The binder covers a patch of β-strands and adjoining loops on uL24, a protein of the large bacterial ribosomal subunit. Exposed leucine and isoleucine side chains offer nonpolar surface there, between two glutamates and several basic residues. The binder is a nanobody, and it reaches this patch with its three CDR loops and part of its framework.

Target sequence: MRIKKGDSVVVIAGKDKGKKGKVLQVIPKNNKVIVEGVNIITKHQKPTGQNQQGGIIKREAAIDASNVMYFEKKADQGVRIGFKFLENGDKVRVSKKTGEVID

Starting nanobody: QVQLQESGGGLVQPGGSLRLSCAASGFTLSDYYMSWVRQAPGEGREWVSSISLFSGYKYYDDSVKGRFTIARDNVKNTLYLLMDSLKSDDTAVYYCTTDDYYSSSGEYLDVWGQGTQVTVSS

Folding the sequences together gives this model.
Amino acid sequence: MRIKKGDSVVVIAGKDKGKKGKVLQVIPKNNKVIVEGVNIITKHQKPTGQNQQGGIIKREAAIDASNVMYFEKKADQGVRIGFKFLENGDKVRVSKKTGEVID
Amino acid sequence: QVQLQESGGGLVQPGGSLRLSCAASGFTLSDYYMSWVRQAPGEGREWVSSISLFSGYKYYDDSVKGRFTIARDNVKNTLYLLMDSLKSDDTAVYYCTTDDYYSSSGEYLDVWGQGTQVTVSS
């Protein structure tokens, strides 16, 4: 998955299309992400074990990672992510639109 | 070493106000999705409010929306719950906690404070 926690993304499909937010969590196994302010749901939840929260909870629910693109502020749009190697051999993400390093 | 410590509870009259504080130590509070949870006598714990870790989006249970405000001070590493227009139904022990539904990438925390008592009675 090319999207990482803390990335700014824009939703490109579905009911939240056009919304921007930071990635709260990535779930690579299921190709899902949780994005701040996106896909807010209301859940009923029982208190259990260490998690003693009960009743109604409002929170971001996961969305398919294919429904978001990295939002590059300089380009003012969602962009595709590429990779390059730095002089020290580290692989970093770059914007395919501007060529700028994202990492 | 990781700890949350609530304070600011007390006895107030209906319509009164309180500010709860939650000091975090051993970790950076803004790296986590933080919540306030309350427990009334003889009842289960119920979610009150949450604040997200990056942009600080604020969420409230409908019963407290418009009356309570969650806030975070990243310099003081402290979470707040500002409670206005308090009602007898708000009587409970209030806990701050890390939200176990949004664990940090690579850093799973399930931390609860000791709680602070809020009593609203005439």
């Amino acid at each position: 998955m090319r999207i990482k926690k803390g990335d700014s993304v824009v939703v490109i499909a579905g009911k939240d299309k056009g919304k921007k937010g930071k990635v709260l969590q990535v779930i690579p196994k299921n190709n899902k992400v949780i994005v701040e302010g996106v896909n807010i749901i209301t859940k009923h939840q029982k208190p259990t074990g260490q998690n003693q929260q009960g009743g109604i909870i409002k929170r971001e629910a996961a969305i398919d990672a294919s429904n978001v693109m990295y939002f590059e502020k300089k380009a003012d749009q969602g962009v595709r992510i590429g990779f390059k190697f730095l002089e020290n051999g580290d692989k970093v993400r770059v914007s395919k639109k501007t060529g700028e390093v994202i990492d | 070493q990781v700890q949350l410590q609530e304070s600011g509870g007390g006895l107030v009259q209906p319509g009164g106000s309180l500010r709860l504080s939650c000091a975090a130590s051993g970790f950076t509070l803004s790296d986590y999705y933080m919540s306030w949870v309350r427990q009334a006598p003889g009842e289960g714990r119920e979610w009150v409010s949450s604040i997200s870790l990056f942009s600080g989006y604020k969420y409230y249970d409908d019963s407290v929306k418009g009356r309570f405000t969650i806030a975070r001070d990243n310099v003081k590493n402290t979470l707040y719950l500002l409670m206005d227009s308090l009602k007898s139904d708000d009587t409970a022990v209030y806990y701050c906690t890390t939200d176990d539904y949004y664990s940090s990438s690579g850093e799973y925390l399930d931390v609860w404070g000791q709680g602070t008592q809020v009593t609203v009675s005439s």

All structures and outcomes described here are computed predictions, untested by experiment. Numbering runs sequentially along each chain and follows no antibody scheme. Residues of uL24 are always marked as the target's, and all others belong to the binder. Each step is made from, and compared with, the best design so far, called the baseline.

Step 1 combines p.Phe54Arg and p.Tyr102Arg. Phe54, in CDR2, lies against target Lys5, Gly6 and Lys22 through Leu24, and its backbone hydrogen-bonds to target Glu36. Tyr102, in CDR3, rests on target Ile34, Arg59 and Glu60, bonding to the backbone of the last. The modelled interface deteriorates, and the baseline stays. The variant has no reliable placement, so its contacts cannot be read. Exchanging two rings for positive charges near basic target residues plausibly costs packing and adds repulsion.

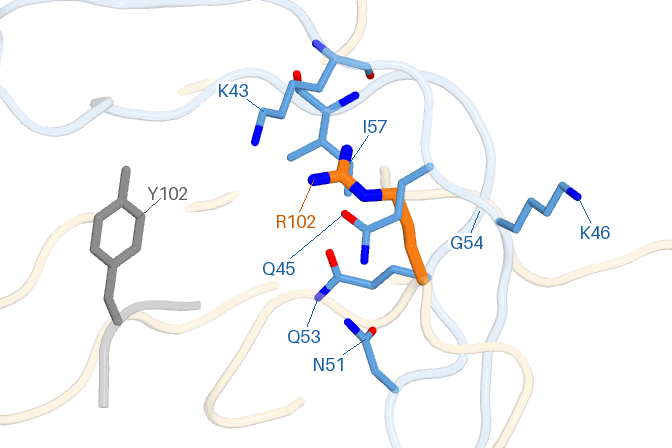
The site of p.Tyr102Arg, with the old side chain in gray, the new one in orange, and target residues including Gln45, Gln53 and Ile57 in blue. Dashes in these pictures mark polar contacts in a single prediction; the text counts only contacts that most of the models share.

Step 2 makes p.Gly56Asp in CDR2 and p.Ser103Arg in CDR3. Gly56 only grazes target Glu36, as Ser103 does target Gln25. The variant is predicted to bind more weakly and is set aside. No dependable pose emerges, but an aspartate so near target Glu36 could repel it.

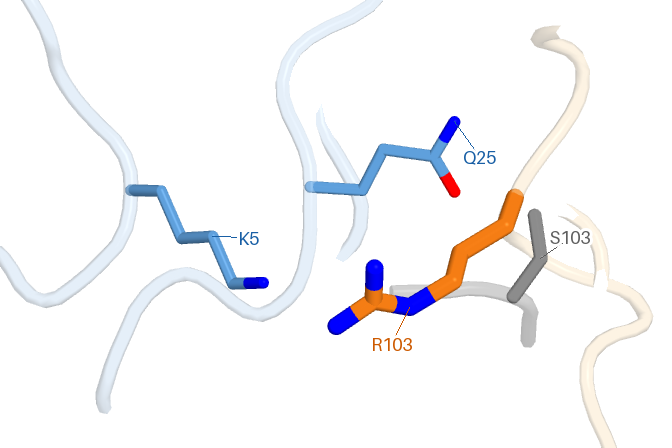
The replacement p.Ser103Arg, with target Lys5 and Gln25.

Step 3 pairs p.Ser55Thr with p.Asp110Asn. Ser55, in CDR2, hydrogen-bonds to target Glu36 through both backbone and side chain, while Asp110, in CDR3, hardly reaches target Gln50. Predicted binding weakens, and neither replacement is kept. The binder's position becomes uncertain. Threonine retains a hydroxyl, so any fault at position 55 may lie in its branching next to the backbone.

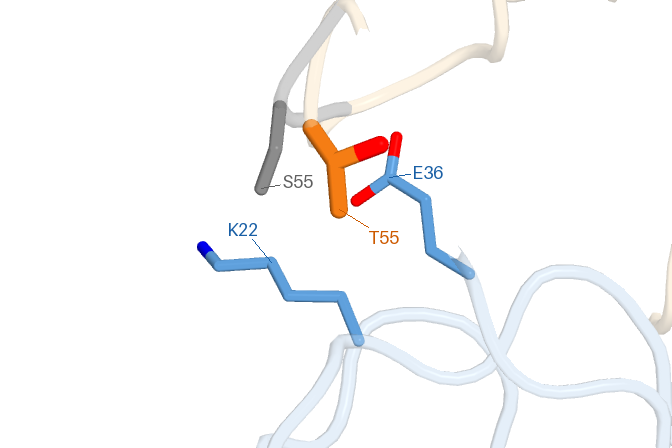
The replacement p.Ser55Thr beside target Lys22 and Glu36.

Step 4 introduces p.Phe54Tyr and p.Tyr101Leu. Phe54 occupies the patch around target Gly6, Lys22 and Leu24, and Tyr101, in CDR3, leans on target Gln45 and Arg59. The modelled interface improves, and this variant becomes the baseline. Tyr54 keeps those three neighbours and the backbone bond to target Glu36. It now also packs against that glutamate, while leaving target Lys5 and Val23. Leu101 touches only target Arg59. A ring with a polar tip may suit this partly charged patch, although the gain could equally come from the smaller residue at 101.

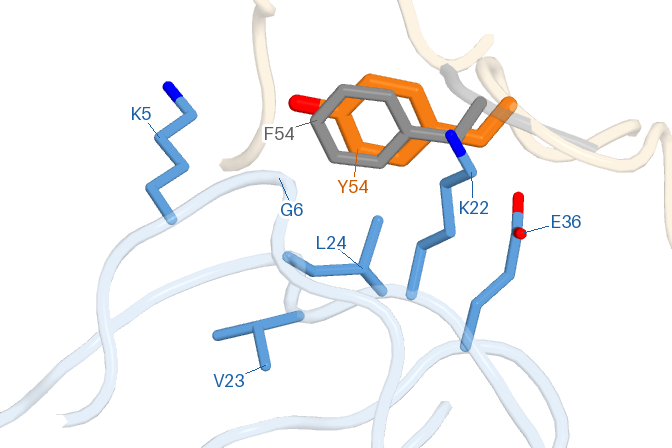
The replacement p.Phe54Tyr among target Gly6, Lys22, Leu24 and Glu36.

Step 5 tests p.Tyr57Val and p.Tyr102Asn. Tyr57, in CDR2, covers target Glu36 and Gly37. In this baseline, Tyr102 contacts target Leu24, Ile34 and Arg59 and bonds to the backbone of target Glu60. Predicted binding is essentially unchanged, so the baseline stands. Val57 still touches target Glu36, Asn102 hydrogen-bonds to target Gln25, and Leu101 reaches target Leu24, while framework Val37 and Trp112 lose target Gln53. Gains and losses seem to cancel, suggesting that neither ring is indispensable.

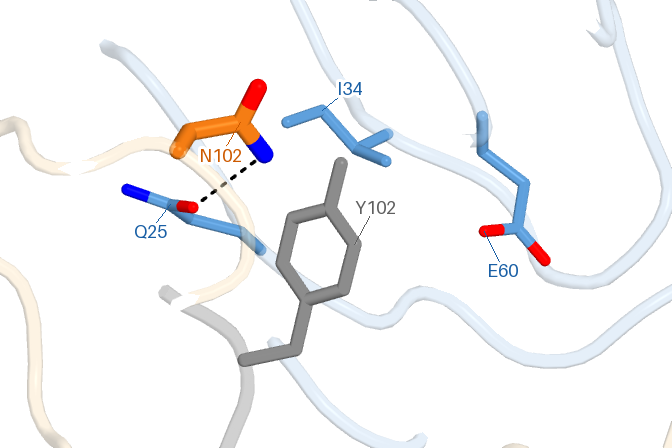
The replacement p.Tyr102Asn, with target Gln25, Ile34 and Glu60.

Step 6 places p.Ser50Asp and p.Leu53Arg in CDR2. Ser50 brushes target Arg59, and Leu53 makes a nonpolar contact with target Leu24. The modelled interface deteriorates sharply, and the pair is dropped. There is no trustworthy pose to inspect, but a charged arginine is probably a poor substitute in a contact between two leucines.

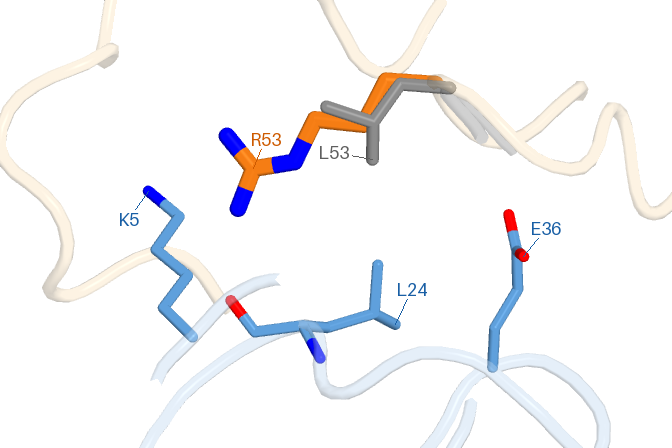
The replacement p.Leu53Arg near target Lys5, Leu24 and Glu36.

Step 7 joins p.Ser52Gly to the reversion p.Tyr54Phe. Ser52, in CDR2, touches and hydrogen-bonds to target Glu36, which Tyr54 also contacts. Much weaker binding is predicted, leaving the baseline in place. The variant finds no convincing position. Since the starting design accommodates Phe54, suspicion falls mainly on glycine, which removes a hydroxyl and may loosen the loop.

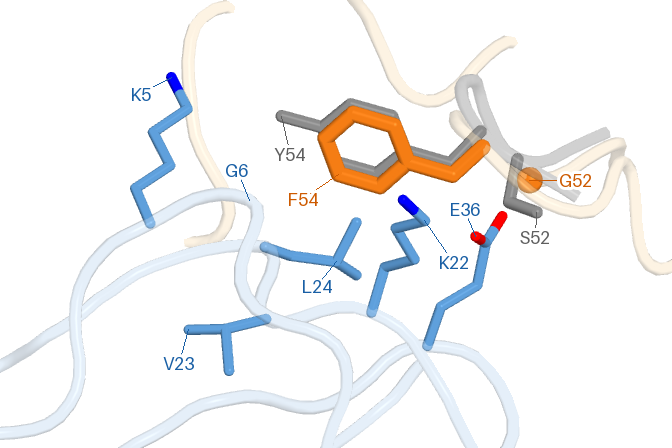
The replacements p.Tyr54Phe and p.Ser52Gly, with target Gly6, Lys22, Leu24 and Glu36.

Step 8 makes p.Tyr33Trp and p.Ser52Asn. Tyr33, in CDR1, lies against target Leu24 and Glu60 and hydrogen-bonds to the latter, while Ser52 bonds to target Glu36. This design is predicted to bind far more weakly and is discarded. Its contacts are unresolved. Both new side chains can donate hydrogen bonds, but their greater size and different shapes may misalign them with the glutamates.

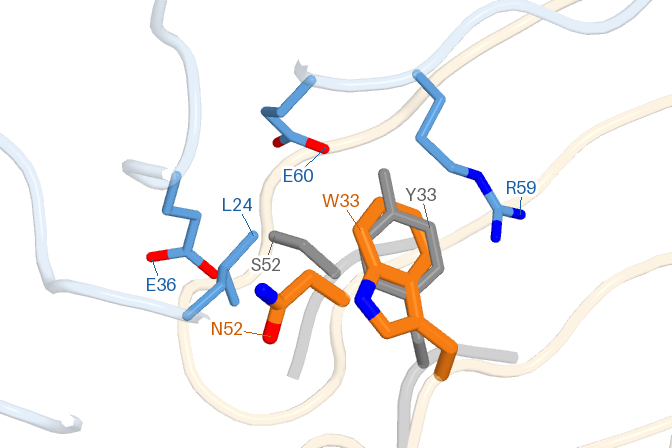
The replacements p.Tyr33Trp and p.Ser52Asn, with target Leu24, Glu36 and Glu60.

Step 9 combines p.Ser55Gly with p.Asp110Asn. Ser55 offers its hydroxyl to target Glu36, and Asp110 sits at the margin by target Gln50. A large deterioration of the modelled interface follows, and the baseline holds. With no settled pose, one can only infer that the lost hydroxyl or the added flexibility unsettles CDR2.

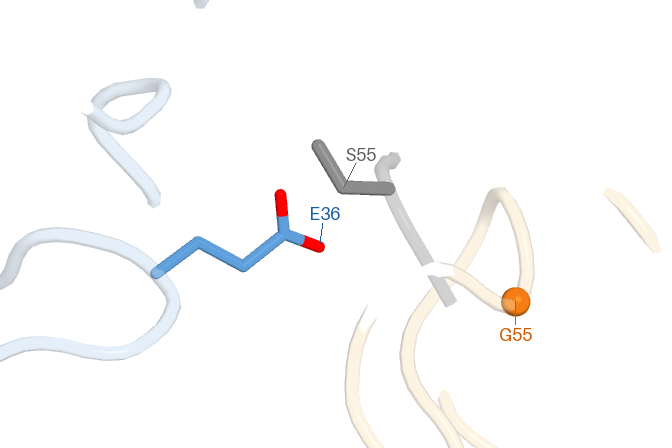
The replacement p.Ser55Gly next to target Glu36.

Step 10 brings together p.Tyr33Asn and p.Ser55Ile, whose original side chains hydrogen-bond to target Glu60 and Glu36, respectively. Predicted binding falls steeply, and both are rejected. The binder cannot be placed with confidence. Asparagine probably lacks the reach of tyrosine, and isoleucine puts a branched, nonpolar group beside a carboxylate.

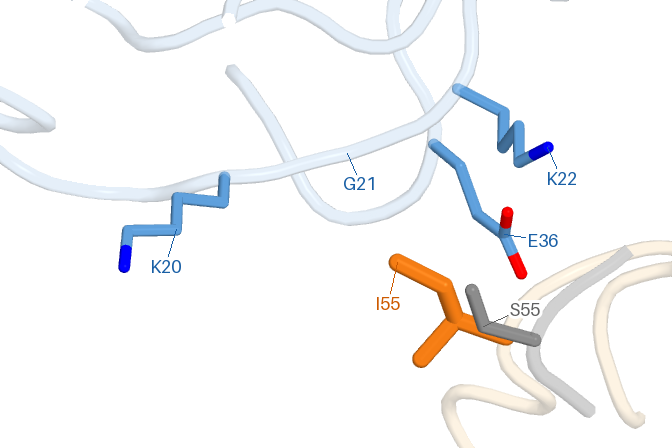
The replacement p.Ser55Ile, with target Lys20, Gly21, Lys22 and Glu36.

Step 11 pairs p.Tyr33Asn with p.Leu53Asp. Both original residues rest on target Leu24, and Tyr33 also holds target Glu60. The modelled interface deteriorates greatly, so the baseline is retained. No clear arrangement is found, but two short polar side chains would be expected to cover the target leucine poorly.

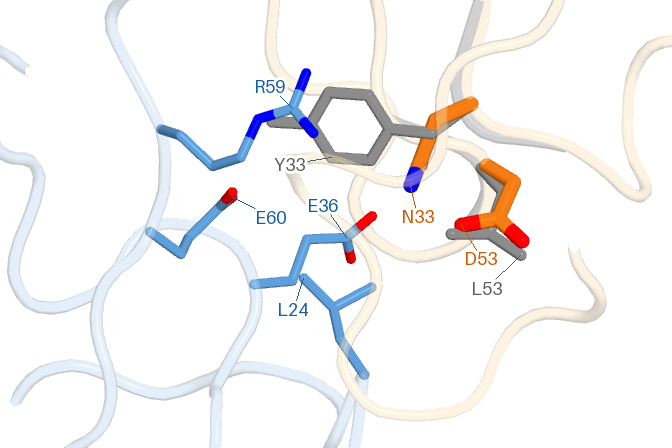
The replacements p.Tyr33Asn and p.Leu53Asp around target Leu24, Glu36 and Glu60.

Step 12 introduces p.Ser52Arg and p.Tyr57Thr. Ser52 bonds to target Glu36, and Tyr57 lies over target Glu36 and Gly37. The variant is predicted to bind much more weakly and is not carried forward. Its pose is undetermined. Arginine complements glutamate in charge but may be too bulky for position 52. The tolerance of valine at 57 in step 5 points the same way, without clearing threonine.

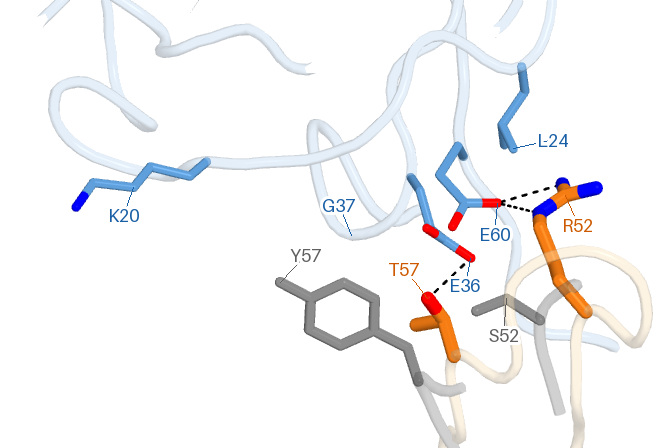
The replacements p.Ser52Arg and p.Tyr57Thr, with target Lys20, Glu36 and Gly37.

Step 13 tests p.Ser55Asn and p.Tyr59Trp. Ser55 engages target Glu36, while Tyr59, also in CDR2, contacts target Ile40 and hydrogen-bonds to target Glu60. The modelled interface deteriorates markedly, and the baseline remains. No new contacts can be trusted. Tryptophan lacks the tyrosine hydroxyl and asparagine may fit poorly at 55, so either could be responsible.

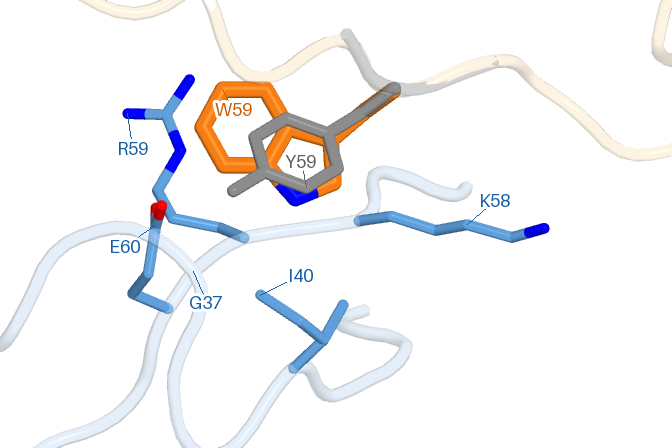
The replacement p.Tyr59Trp near target Gly37, Ile40 and Glu60.

Step 14 makes p.Tyr33Arg and p.Gly56Lys. Tyr33 spans target Leu24 and Glu60, and Gly56 scarcely meets target Glu36. Far weaker binding is predicted, and the pair is abandoned. The complex has no reliable geometry. Positive charge near the glutamates apparently cannot make up for losing the ring, the compact glycine, or both.

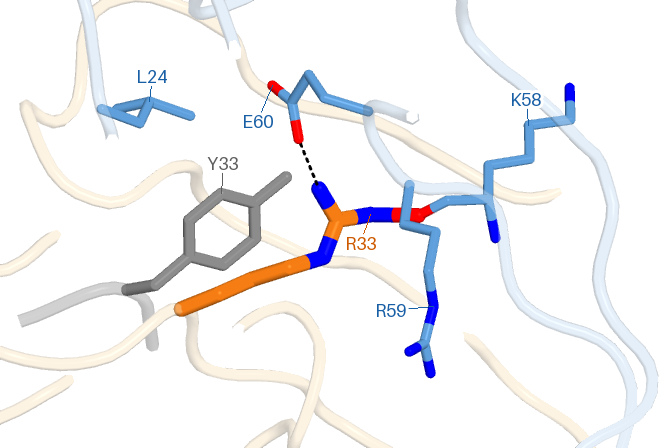
The replacement p.Tyr33Arg, with target Leu24, Lys58, Arg59 and Glu60.

Step 15 combines p.Ser52Thr and p.Leu101Arg. Ser52 hydrogen-bonds to target Glu36, and Leu101 rests on target Arg59. The variant is predicted to bind more tightly and becomes the baseline. Thr52 preserves the serine's contacts, and new hydrogen bonds link the Leu53 backbone to target Glu36, Tyr57 to the backbone of target Lys20, and Tyr59 to that of target Gly37. Threonine may steady CDR2 while keeping the hydroxyl that glycine, asparagine and arginine lack, though its effect is not isolated. The CDR3 contacts do not explain the gain: Arg101 lies against the like-charged target Arg59, and Tyr102 loses both that arginine and its bond to the target Glu60 backbone.

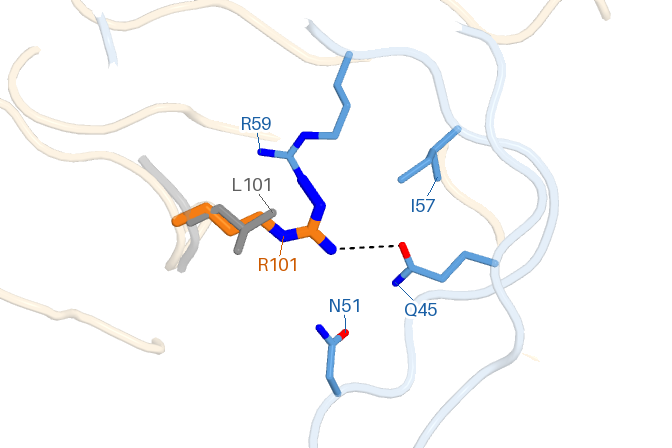
The replacement p.Leu101Arg, with target Gln45, Asn51, Ile57 and Arg59.

Step 16 pairs p.Ser55Gln with p.Asp110Asn. Ser55 bonds to target Glu36, and Asp110 now has no steady target contact. The modelled interface improves, and both replacements are kept. Gln55 retains the backbone bond to target Glu36, packs against target Lys22 and Glu36, and hydrogen-bonds to the backbone of that lysine. Its length may allow a bond beyond the reach of asparagine. The pose also shifts: Tyr102 meets target Ile57, the Ser103 backbone bonds to target Arg59, and Ser104 bonds to the target Glu60 backbone. Target Arg59 loses its close approach to the charge of Arg101 but also a salt bridge with Asp99, and Val37 leaves target Gln53. Asn110 makes no lasting contact and appears in two rejected variants, so Gln55 is the likelier, though unproven, cause.

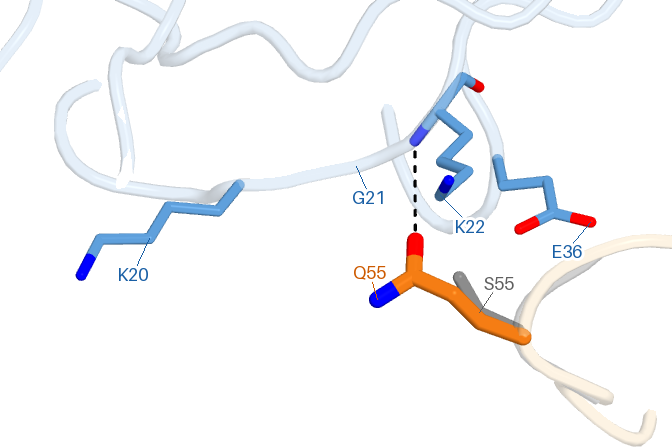
The replacement p.Ser55Gln, with target Lys20, Gly21, Lys22 and Glu36.

This last baseline is the best design, differing from the start by p.Ser52Thr, p.Phe54Tyr, p.Ser55Gln, p.Tyr101Arg and p.Asp110Asn. It is predicted to bind far more tightly than the starting nanobody, although confidence in its interface is only moderate.

Final nanobody: QVQLQESGGGLVQPGGSLRLSCAASGFTLSDYYMSWVRQAPGEGREWVSSITLYQGYKYYDDSVKGRFTIARDNVKNTLYLLMDSLKSDDTAVYYCTTDDRYSSSGEYLNVWGQGTQVTVSS

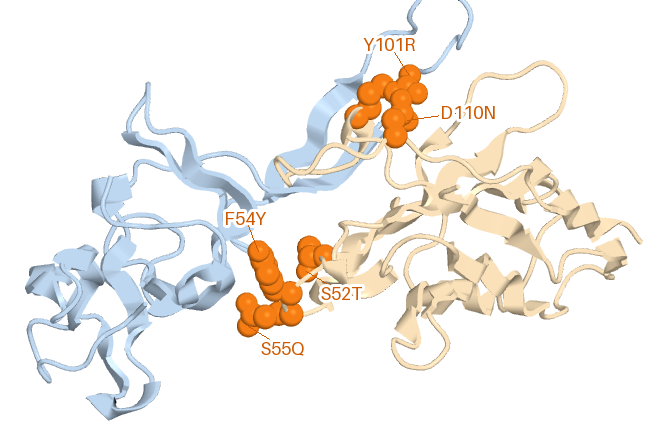
The whole final complex, with the target in pale blue, the binder in pale orange, and side chains that differ from the start as orange spheres.

The predictions favor a binder that surrounds target Glu36 and Glu60 with neutral hydrogen-bond donors while covering target Leu24. Around target Glu36, this means a small hydroxyl-bearing residue at 52, an aromatic ring at 54, and at 55 a serine or, apparently better, a glutamine that reaches the target's backbone. Tyrosines at 33 and 59 supply both packing and hydroxyls for target Glu60, and Leu53 joins the rings at 33 and 54 over target Leu24. Framework Trp47 against target Ile57 and Lys58, and the salt bridge from Asp62 to that lysine, appear in both the starting and final models but are never varied. CDR3 positions 101 and 102 seem more adaptable.

Because every step changes two residues, the cautions are inferences. The predictions disfavor replacing Tyr33 or Tyr59, removing the hydroxyl at 52, and putting glycine, asparagine or a β-branched residue at 55. They also disfavor new charges in CDR2, even positive ones that appear to complement the target's glutamates.